# Fitting a small binder to the strand edge and acidic loops of a Raf kinase inhibitor-like protein

The target is a bacterial YbhB/YbcL family Raf kinase inhibitor-like protein, and the site poses a mixed chemical problem. One part is made of strands, with exposed backbone and greasy side chains such as L14, W16, L102, F103 and L134. Beside it lie loops carrying the acidic residues D52, E55 and D68. A binder must therefore pair with backbone, cover hydrophobic surface and answer negative charge, all within a small fold. Every structure and every effect on binding described here was computed with a structure prediction model, not measured, and whether any of these designs really binds is unknown.

Target sequence: MTFSAYGQDVSPGLAWSGVPTGTQSLALLMEDPDAPAGHPFVHWVAWNIAPDLAELPGAVPPVPQVPDLMTLRQGRNTRGSIGYFGPRPPVGDEAHRYHFQLFALDTVLDIVPGSNREDLLAAMEGHVLASGELVGTYAQPQPPTQ

The binder is a 79-residue minibinder. Its first strand lies along the target's strands, while a loop and its second helix face the acidic loops.

Starting design, the first baseline: QLRLSPYDSAEAIRVLRALPRATVLDLRPDPDADDDDDGNYAYIVTLRFADGTVRTVTIRARSEAMMRYYLRPIRRAAQ

Backbone model:
């Protein structure tokens, strides 16, 4: 798994299989549980992904509603911006693990654009038919010795 | 139950970005193509360009919905 360079915030392409019959939408959450603050750092919140899509392209625009993926909504990451926020582990840390979690839901969610992780989790409660996870790793390159 | 993996859509995007703007006349699964190991389907896309030329290209994607997404930058506005 390859992330964009530090600070470029280009979302990776993702694909999935095994979507259950009865799925009405998918939701995606990306977070780093290794963040220094002792709480997961939320990198990406998305929902109402069409159940027949089977992939997301790379470079999803950082907007609440993506026009060409009309059902897709994006929420607020821990930085406070909308959409994908790339890995920014501290210089010198071992590689952080970034968890992508995908949820198949038996409903379409009606939470407002810009909702956060907690809003998404609350809205999904009781609706999850299946889930899956992908873990990527990233470490900040060491700066050159001066 | 769900299997989530990294996926690189760059080939489909690169092929389509090399084409001029076009009207999509047809989009259908290729009945003669096997699925690849990544679960991609082959789609036959028939395009008409501004000069009246009609071409057929085959592009792989994981769904028809994603194929329509990939085609958006080359589509001519509806009349």

## L2T, L4Q, S63F and Y70H

In the baseline, L2 packed on the target's V19, L102 and F103 and paired through its backbone with S131. L4 covered W16, F100 and L102, the S63 side chain hydrogen-bonded to the backbone of L53, and Y70 hydrogen-bonded to E55. Together, the four substitutions were predicted to weaken binding to the target, and the baseline stayed as it was. The model gave no reliable placement for the new side chains. A likely factor is that T2 and Q4 put polar groups against a greasy surface, though the design does not separate the four.

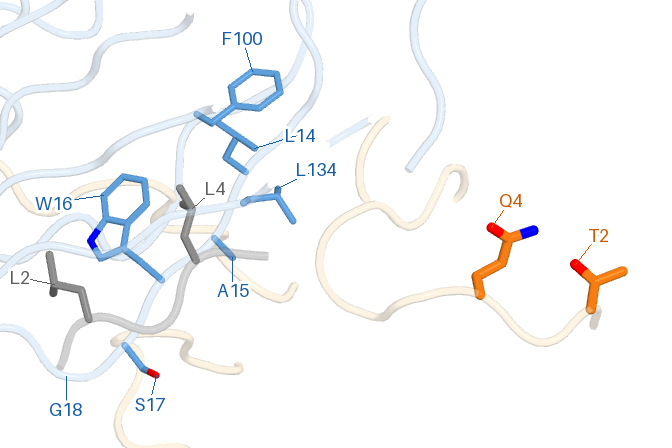
L2T and L4Q laid onto the earlier design's pose, near target residues W16, G18, F100 and L134, with old side chains gray, new ones orange and the target blue. Here and below, any dashes link polar atoms that lie close in one sampled model; the description keeps to bonds found in a majority of the models.

## R62H and A65R

The binder's R62 sits in the loop before helix 2. It packed on the target's A15 and E55, and its side chain hydrogen-bonded to the backbone of W16 and A54. A65, on the helix, made only slight contact with D52 and L53. Provided R62H and A65R are present, the binder's hold on the target was predicted to loosen, so the baseline was kept. The new contacts could not be read with confidence. Histidine is shorter than arginine and has fewer hydrogen-bonding groups, which may have cost the loop its grip.

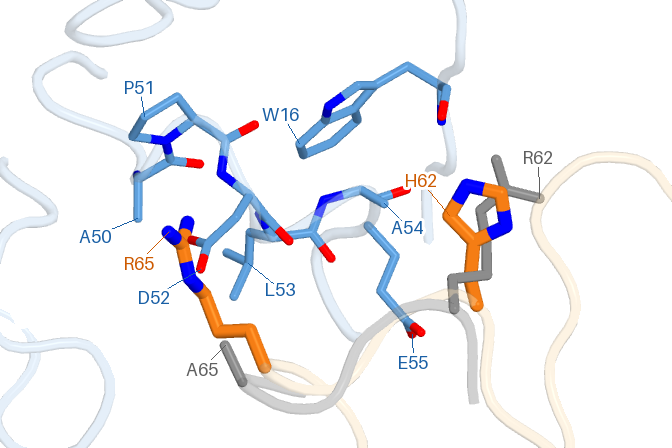
R62H and A65R laid onto the earlier design's pose, near target residues W16, D52, A54 and E55.

## Q1K and L2H

Q1, at the start of the binder, grazed the target's S17, G18, A130 and S131, next to the hydrophobic contacts of L2. Predicted binding under Q1K and L2H was impaired, and the baseline did not change. Neither new residue was positioned well enough to describe. Histidine is more polar than leucine and probably suits the surface around L102 and F103 less well.

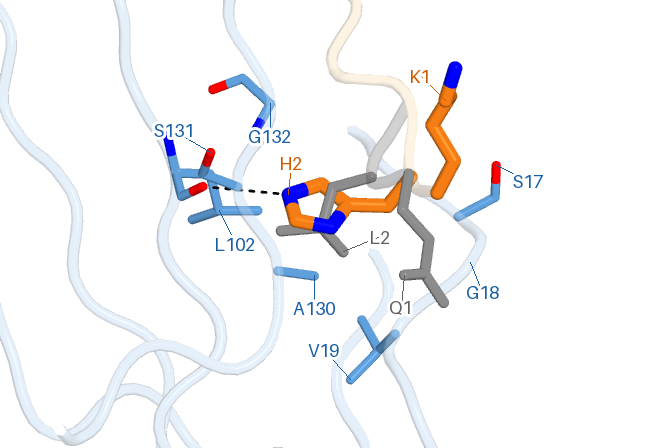
Q1K and L2H beside target residues S17, G18, L102 and S131.

## L2V and M66Q

This design kept position 2 hydrophobic but shortened it. It also changed M66, a helix 2 residue that packed on the target's L53, E55 and P57. The modelled interaction of the L2V and M66Q variant lost strength against the baseline, which was retained. Its contacts remained uncertain. Valine fills less space than leucine, and glutamine is more polar than methionine, so either could have thinned the packing.

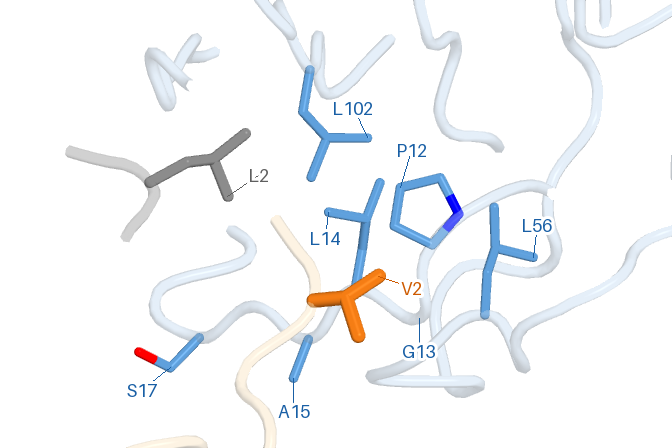
L2V laid onto the earlier design's pose, near target residues L14, S17 and L102.

## M66R and R72E

Here M66 was replaced by a charged residue. R72, further along helix 2, had formed a salt bridge with the target's D68, and R72E reversed its charge. Taken as a pair, the substitutions appeared to disfavor binding in the prediction, and the baseline stood. No dependable new contacts emerged. M66R places a charge where a greasy side chain had packed, while R72E gives up an attraction to D68; the design cannot say which mattered.

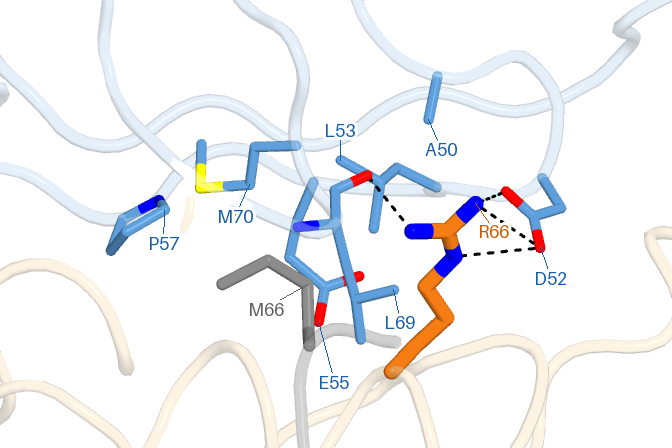
M66R near target residues D52, L53, E55 and P57.

## L2I, R3F, P6E and A65E

R3 paired with the target's S17 through its backbone, and P6 packed on the hydrophobic M1 and L134. L2 and A65 had the contacts already described. The variant with all four substitutions, scored against the target, showed a predicted loss in affinity, leaving the baseline in place. The resulting arrangement was too uncertain to interpret. P6E would set a negative charge against M1 and L134, a plausible but unisolated cause.

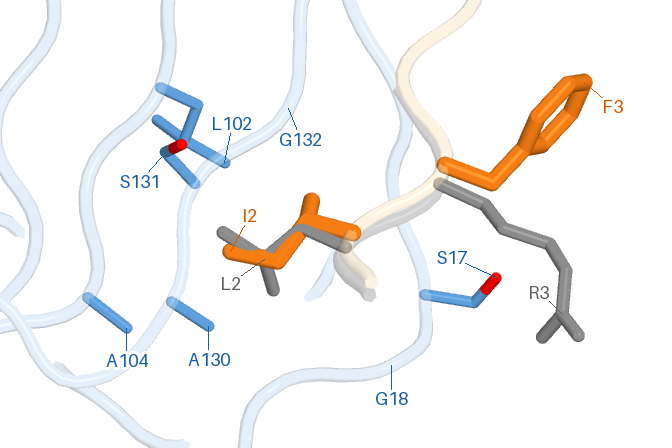
L2I and R3F near target residues S17, G18, L102 and S131.

## R3E, Y7I, S9I and R62K

Y7 packed on the target's L14, A15 and E55 and paired with G13 through its backbone. S9 lay loosely near E55, P57 and G58. Combined, R3E, Y7I, S9I and R62K were predicted to weaken binding to the target, and the baseline was unchanged. The model offered no firm view of the replacements. R62K preserves the positive charge but has fewer hydrogen-bonding groups than arginine, so charge alone may not replace what R62 did.

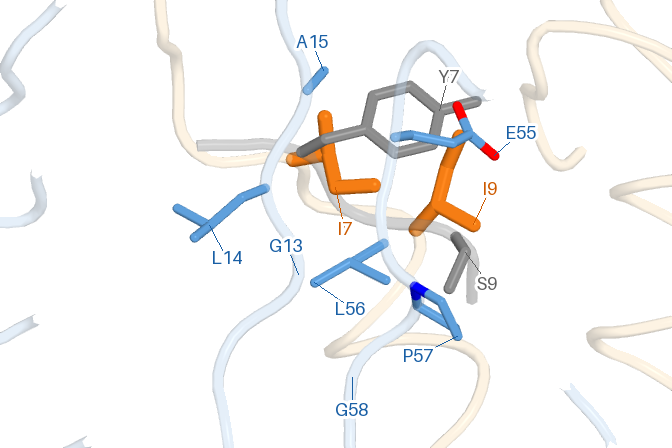
Y7I and S9I near target residues L14, A15, E55 and P57.

## S5R and R72E

S5, on strand 1, touched the target only through backbone pairing with A15. R72 again held the salt bridge to D68. Provided S5R and R72E are present, the binder's hold on the target was predicted to tighten, and this design became the baseline. R5 kept the backbone pairing and added side-chain packing on A15. E72 still packed on D68 despite the like charge, while the binder's R76 formed a new salt bridge with D68. That bridge may have offset the lost one, but the pair was not split.

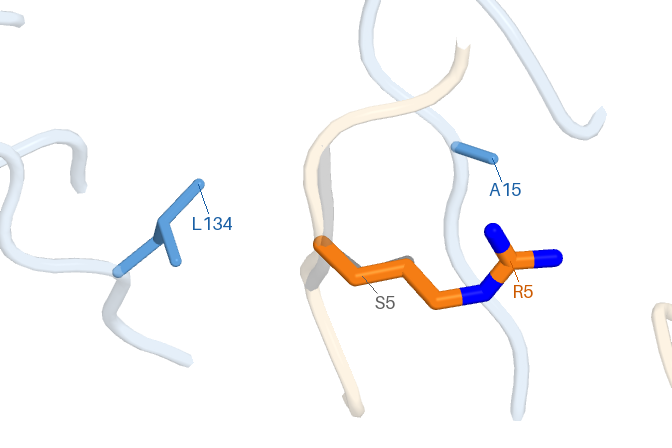
S5R near target residues A15 and L134.

## R5N and A65S

This design, built on the new baseline, replaced R5, which packed on the target's A15, and A65, which sat lightly against D52 and L53. Predicted binding under R5N and A65S was severely impaired, and the baseline held. The new side chains had no trustworthy positions. Asparagine is much shorter than arginine and may cover A15 less well.

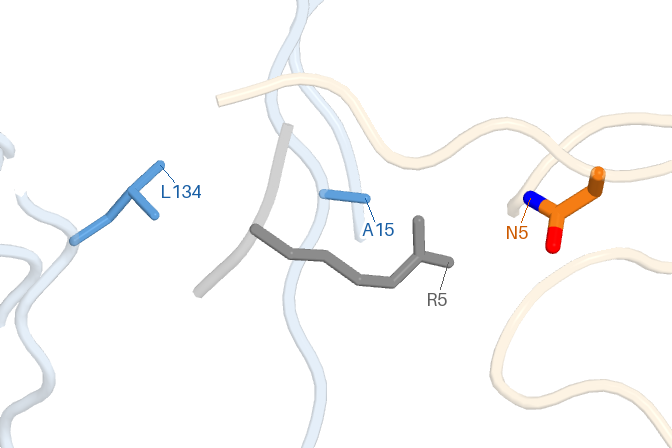
R5N laid onto the earlier design's pose, near target residues A15 and L134.

## R3Y and L4G

R3 contributed backbone pairing with the target's S17, and L4 packed on W16, F100, L102 and L134. The modelled interaction of the R3Y and L4G variant lost a great deal of strength against the baseline, which carried on. The new contacts were not resolved. Glycine has no side chain with which to cover that hydrophobic group, a probable contributor.

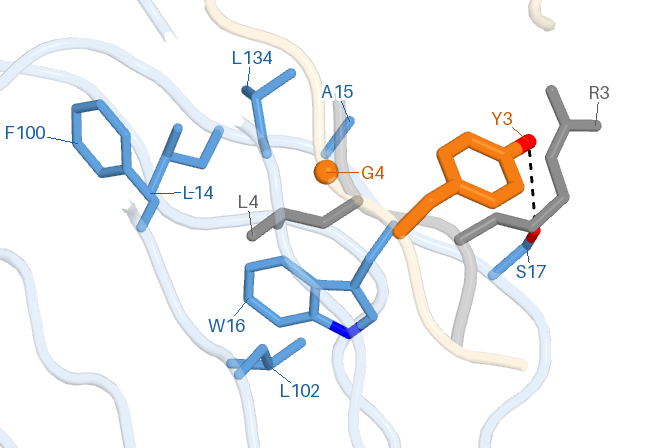
R3Y and L4G near target residues W16, S17, F100 and L134.

## Q1M, L2Q, L4V and Y7L

All four positions line the strand side of the interface, where L2, L4 and Y7 supplied most of the packing. Taken together, the substitutions appeared to disfavor binding strongly in the prediction, and the baseline remained. Their placement was unclear. L2Q introduces polarity and L4V removes bulk, so poorer hydrophobic cover is a reasonable inference, with no single residue to blame.

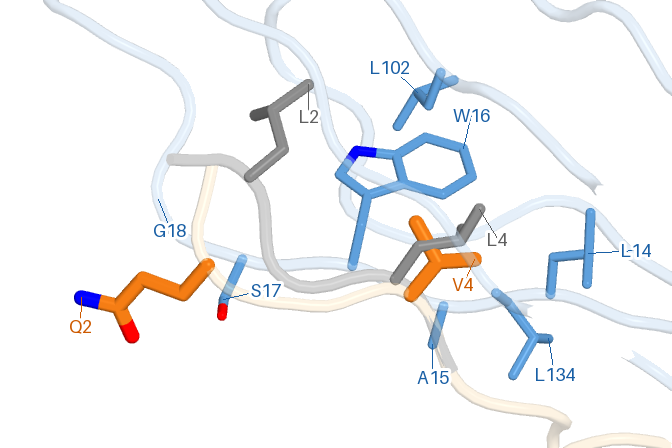
L2Q and L4V near target residues W16, G18, L102 and L134.

## R5S, Y7F, S9Y and Y43E

R5S restored the starting residue at position 5. Y7F removed only the hydroxyl of a tyrosine that packed on the target's L14, A15 and E55. S9 had light contacts, and Y43, on strand 3, had none that lasted. The combined variant, scored against the target, showed a large predicted loss in affinity, so the baseline was kept. The model left the new contacts undefined. Serine would lose arginine's cover over A15, but that alone need not account for the size of the drop.

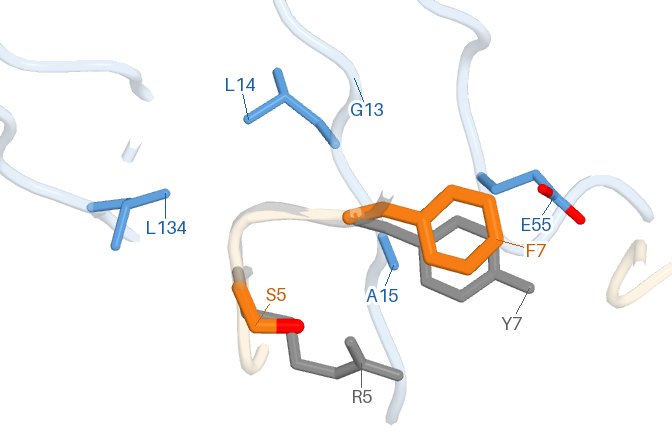
R5S and Y7F near target residues G13, L14, A15 and E55.

## Q1D and S9N

Q1 brushed the target's S17, G18 and S131, and S9 brushed E55, P57 and G58. Q1D and S9N together were predicted to strengthen binding to the target, and the design became the baseline. D1 kept the same light contacts, while N9 stayed near E55 only. Elsewhere, the binder's Y7 gained backbone pairing with L14, and Y70 packed on E55. These shifts are modest, and the direct contacts of D1 and N9 do not explain the gain.

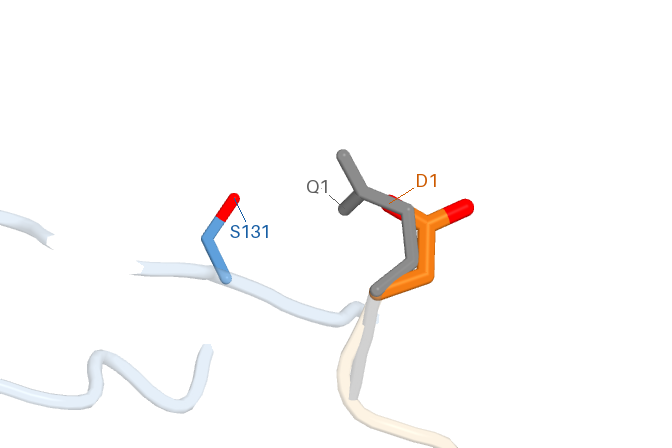
Q1D near target residue S131.

## I13P, F49L, I59V and A65G

I13 in helix 1, F49 in strand 3 and I59 in strand 4 had no steady contact with the target. A65 touched D52 and L53 lightly. Provided these four substitutions are present, the binder's hold on the target was predicted to tighten greatly, and the design became the baseline. G65 touched only L53, and the packing of Y7 on L14 and of Y70 on E55 disappeared. The contacts do not explain so large a gain. An effect through the binder's own fold is possible, but nothing here shows it.

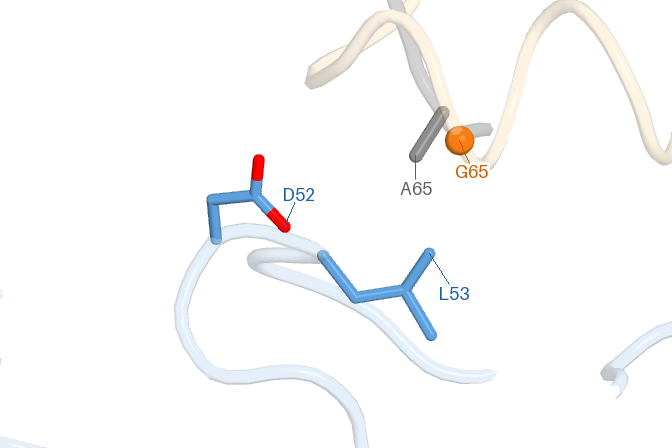
A65G near target residues D52 and L53.

## M66I and Y70E

M66 still packed on the target's L53, E55 and P57, and Y70 hydrogen-bonded to E55. Predicted binding under M66I and Y70E was badly impaired, and the baseline was not replaced. No new contacts could be assigned. Y70E would bring a negative charge towards E55, where repulsion is likely, though M66I may have contributed.

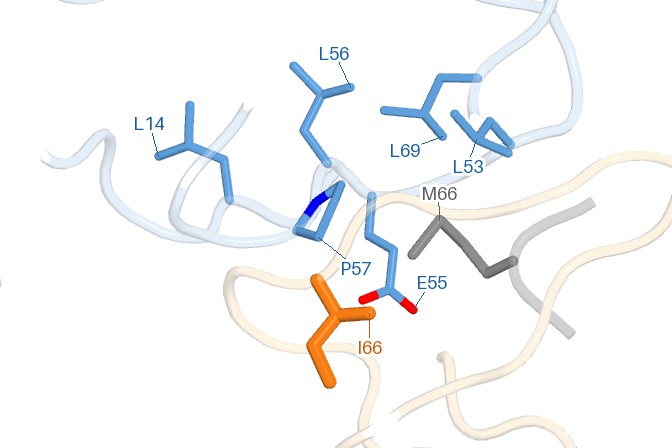
M66I laid onto the earlier design's pose, near target residues L53, E55, P57 and L69.

## D1L and S63V

D1 had only light contacts with the target, while the S63 side chain hydrogen-bonded to the backbone of L53. The modelled interaction of the D1L and S63V variant lost much of its strength against the baseline, which stayed. V63 packed on A54 instead. L2 lost its backbone pairing with S131, R3 its side-chain hydrogen bond to S17, and Y7 its pairing with L14. Valine has no hydroxyl to replace serine's hydrogen bond, but the losses near position 1 could matter as much.

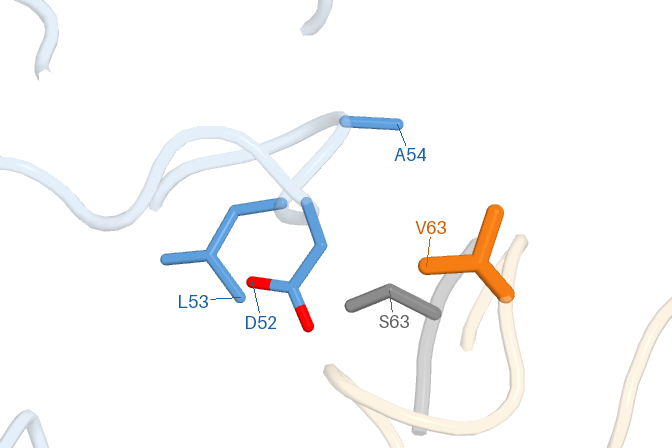
S63V near target residues D52, L53 and A54.

## G65S and R76L

G65 touched the target's L53, and R76 held the salt bridge to D68. As a pair, G65S and R76L appeared to disfavor binding strongly in the prediction, and the baseline was retained. S65 hydrogen-bonded to D52, and S63 gained a bond to that residue's backbone. L76 made no steady contact, and E72 no longer packed on D68. Leucine carries no charge to pair with D68, so the lost salt bridge is the likelier cause, although G65S was not tested apart.

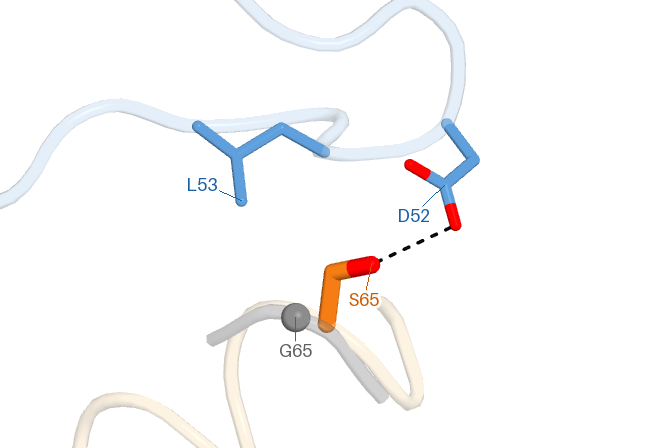
G65S near target residues D52 and L53.

## The resulting design

The best design of the run was the one completed by I13P, F49L, I59V and A65G, which also carried S5R, R72E, Q1D and S9N. It was predicted to bind far more strongly than the starting design.

Final design: DLRLRPYDNAEAPRVLRALPRATVLDLRPDPDADDDDDGNYAYIVTLRLADGTVRTVTVRARSEGMMRYYLEPIRRAAQ

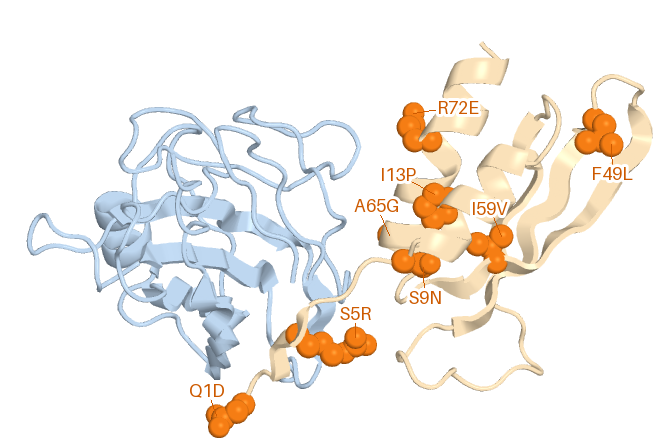
The whole final complex, with the target pale blue, the binder pale orange and the side chains that differ from the start as orange spheres.

## What this target wants from a binder

The predictions favor a first strand that pairs with the target's backbone at G13, A15, S17 and S131 while covering its greasy side chains. Leucine at binder positions 2 and 4 suits that role. Polar replacements at either position appeared only in weaker designs, but so did valine and isoleucine at position 2 and valine at position 4, so hydrophobicity alone may not be enough. Tyrosine at 7 and proline at 6 are also best kept, with the caution that their replacements were always tested in company. Arginine at 5 is favored for its packing on A15.

Facing the acidic loops, the predictions favor arginine at 62, whose side chain reaches the target's backbone, and a small hydroxyl residue, serine, at 63. Methionine at 66 suits the surface formed by L53, E55 and P57; glutamine, arginine and isoleucine there all came with weaker predictions. Tyrosine at 70 suits E55, where a negative charge is best avoided. D68 calls for a positive partner, and R76 can fill that role when position 72 is glutamate.

Some lessons stay open. Glycine at 65 belonged to the strongest design, while arginine, glutamate and serine there came only in weaker ones, always alongside other changes. The gains that came with Q1D and S9N, and with the substitutions away from the interface, are not explained by contacts. They are worth keeping as combinations, not as rules about single residues.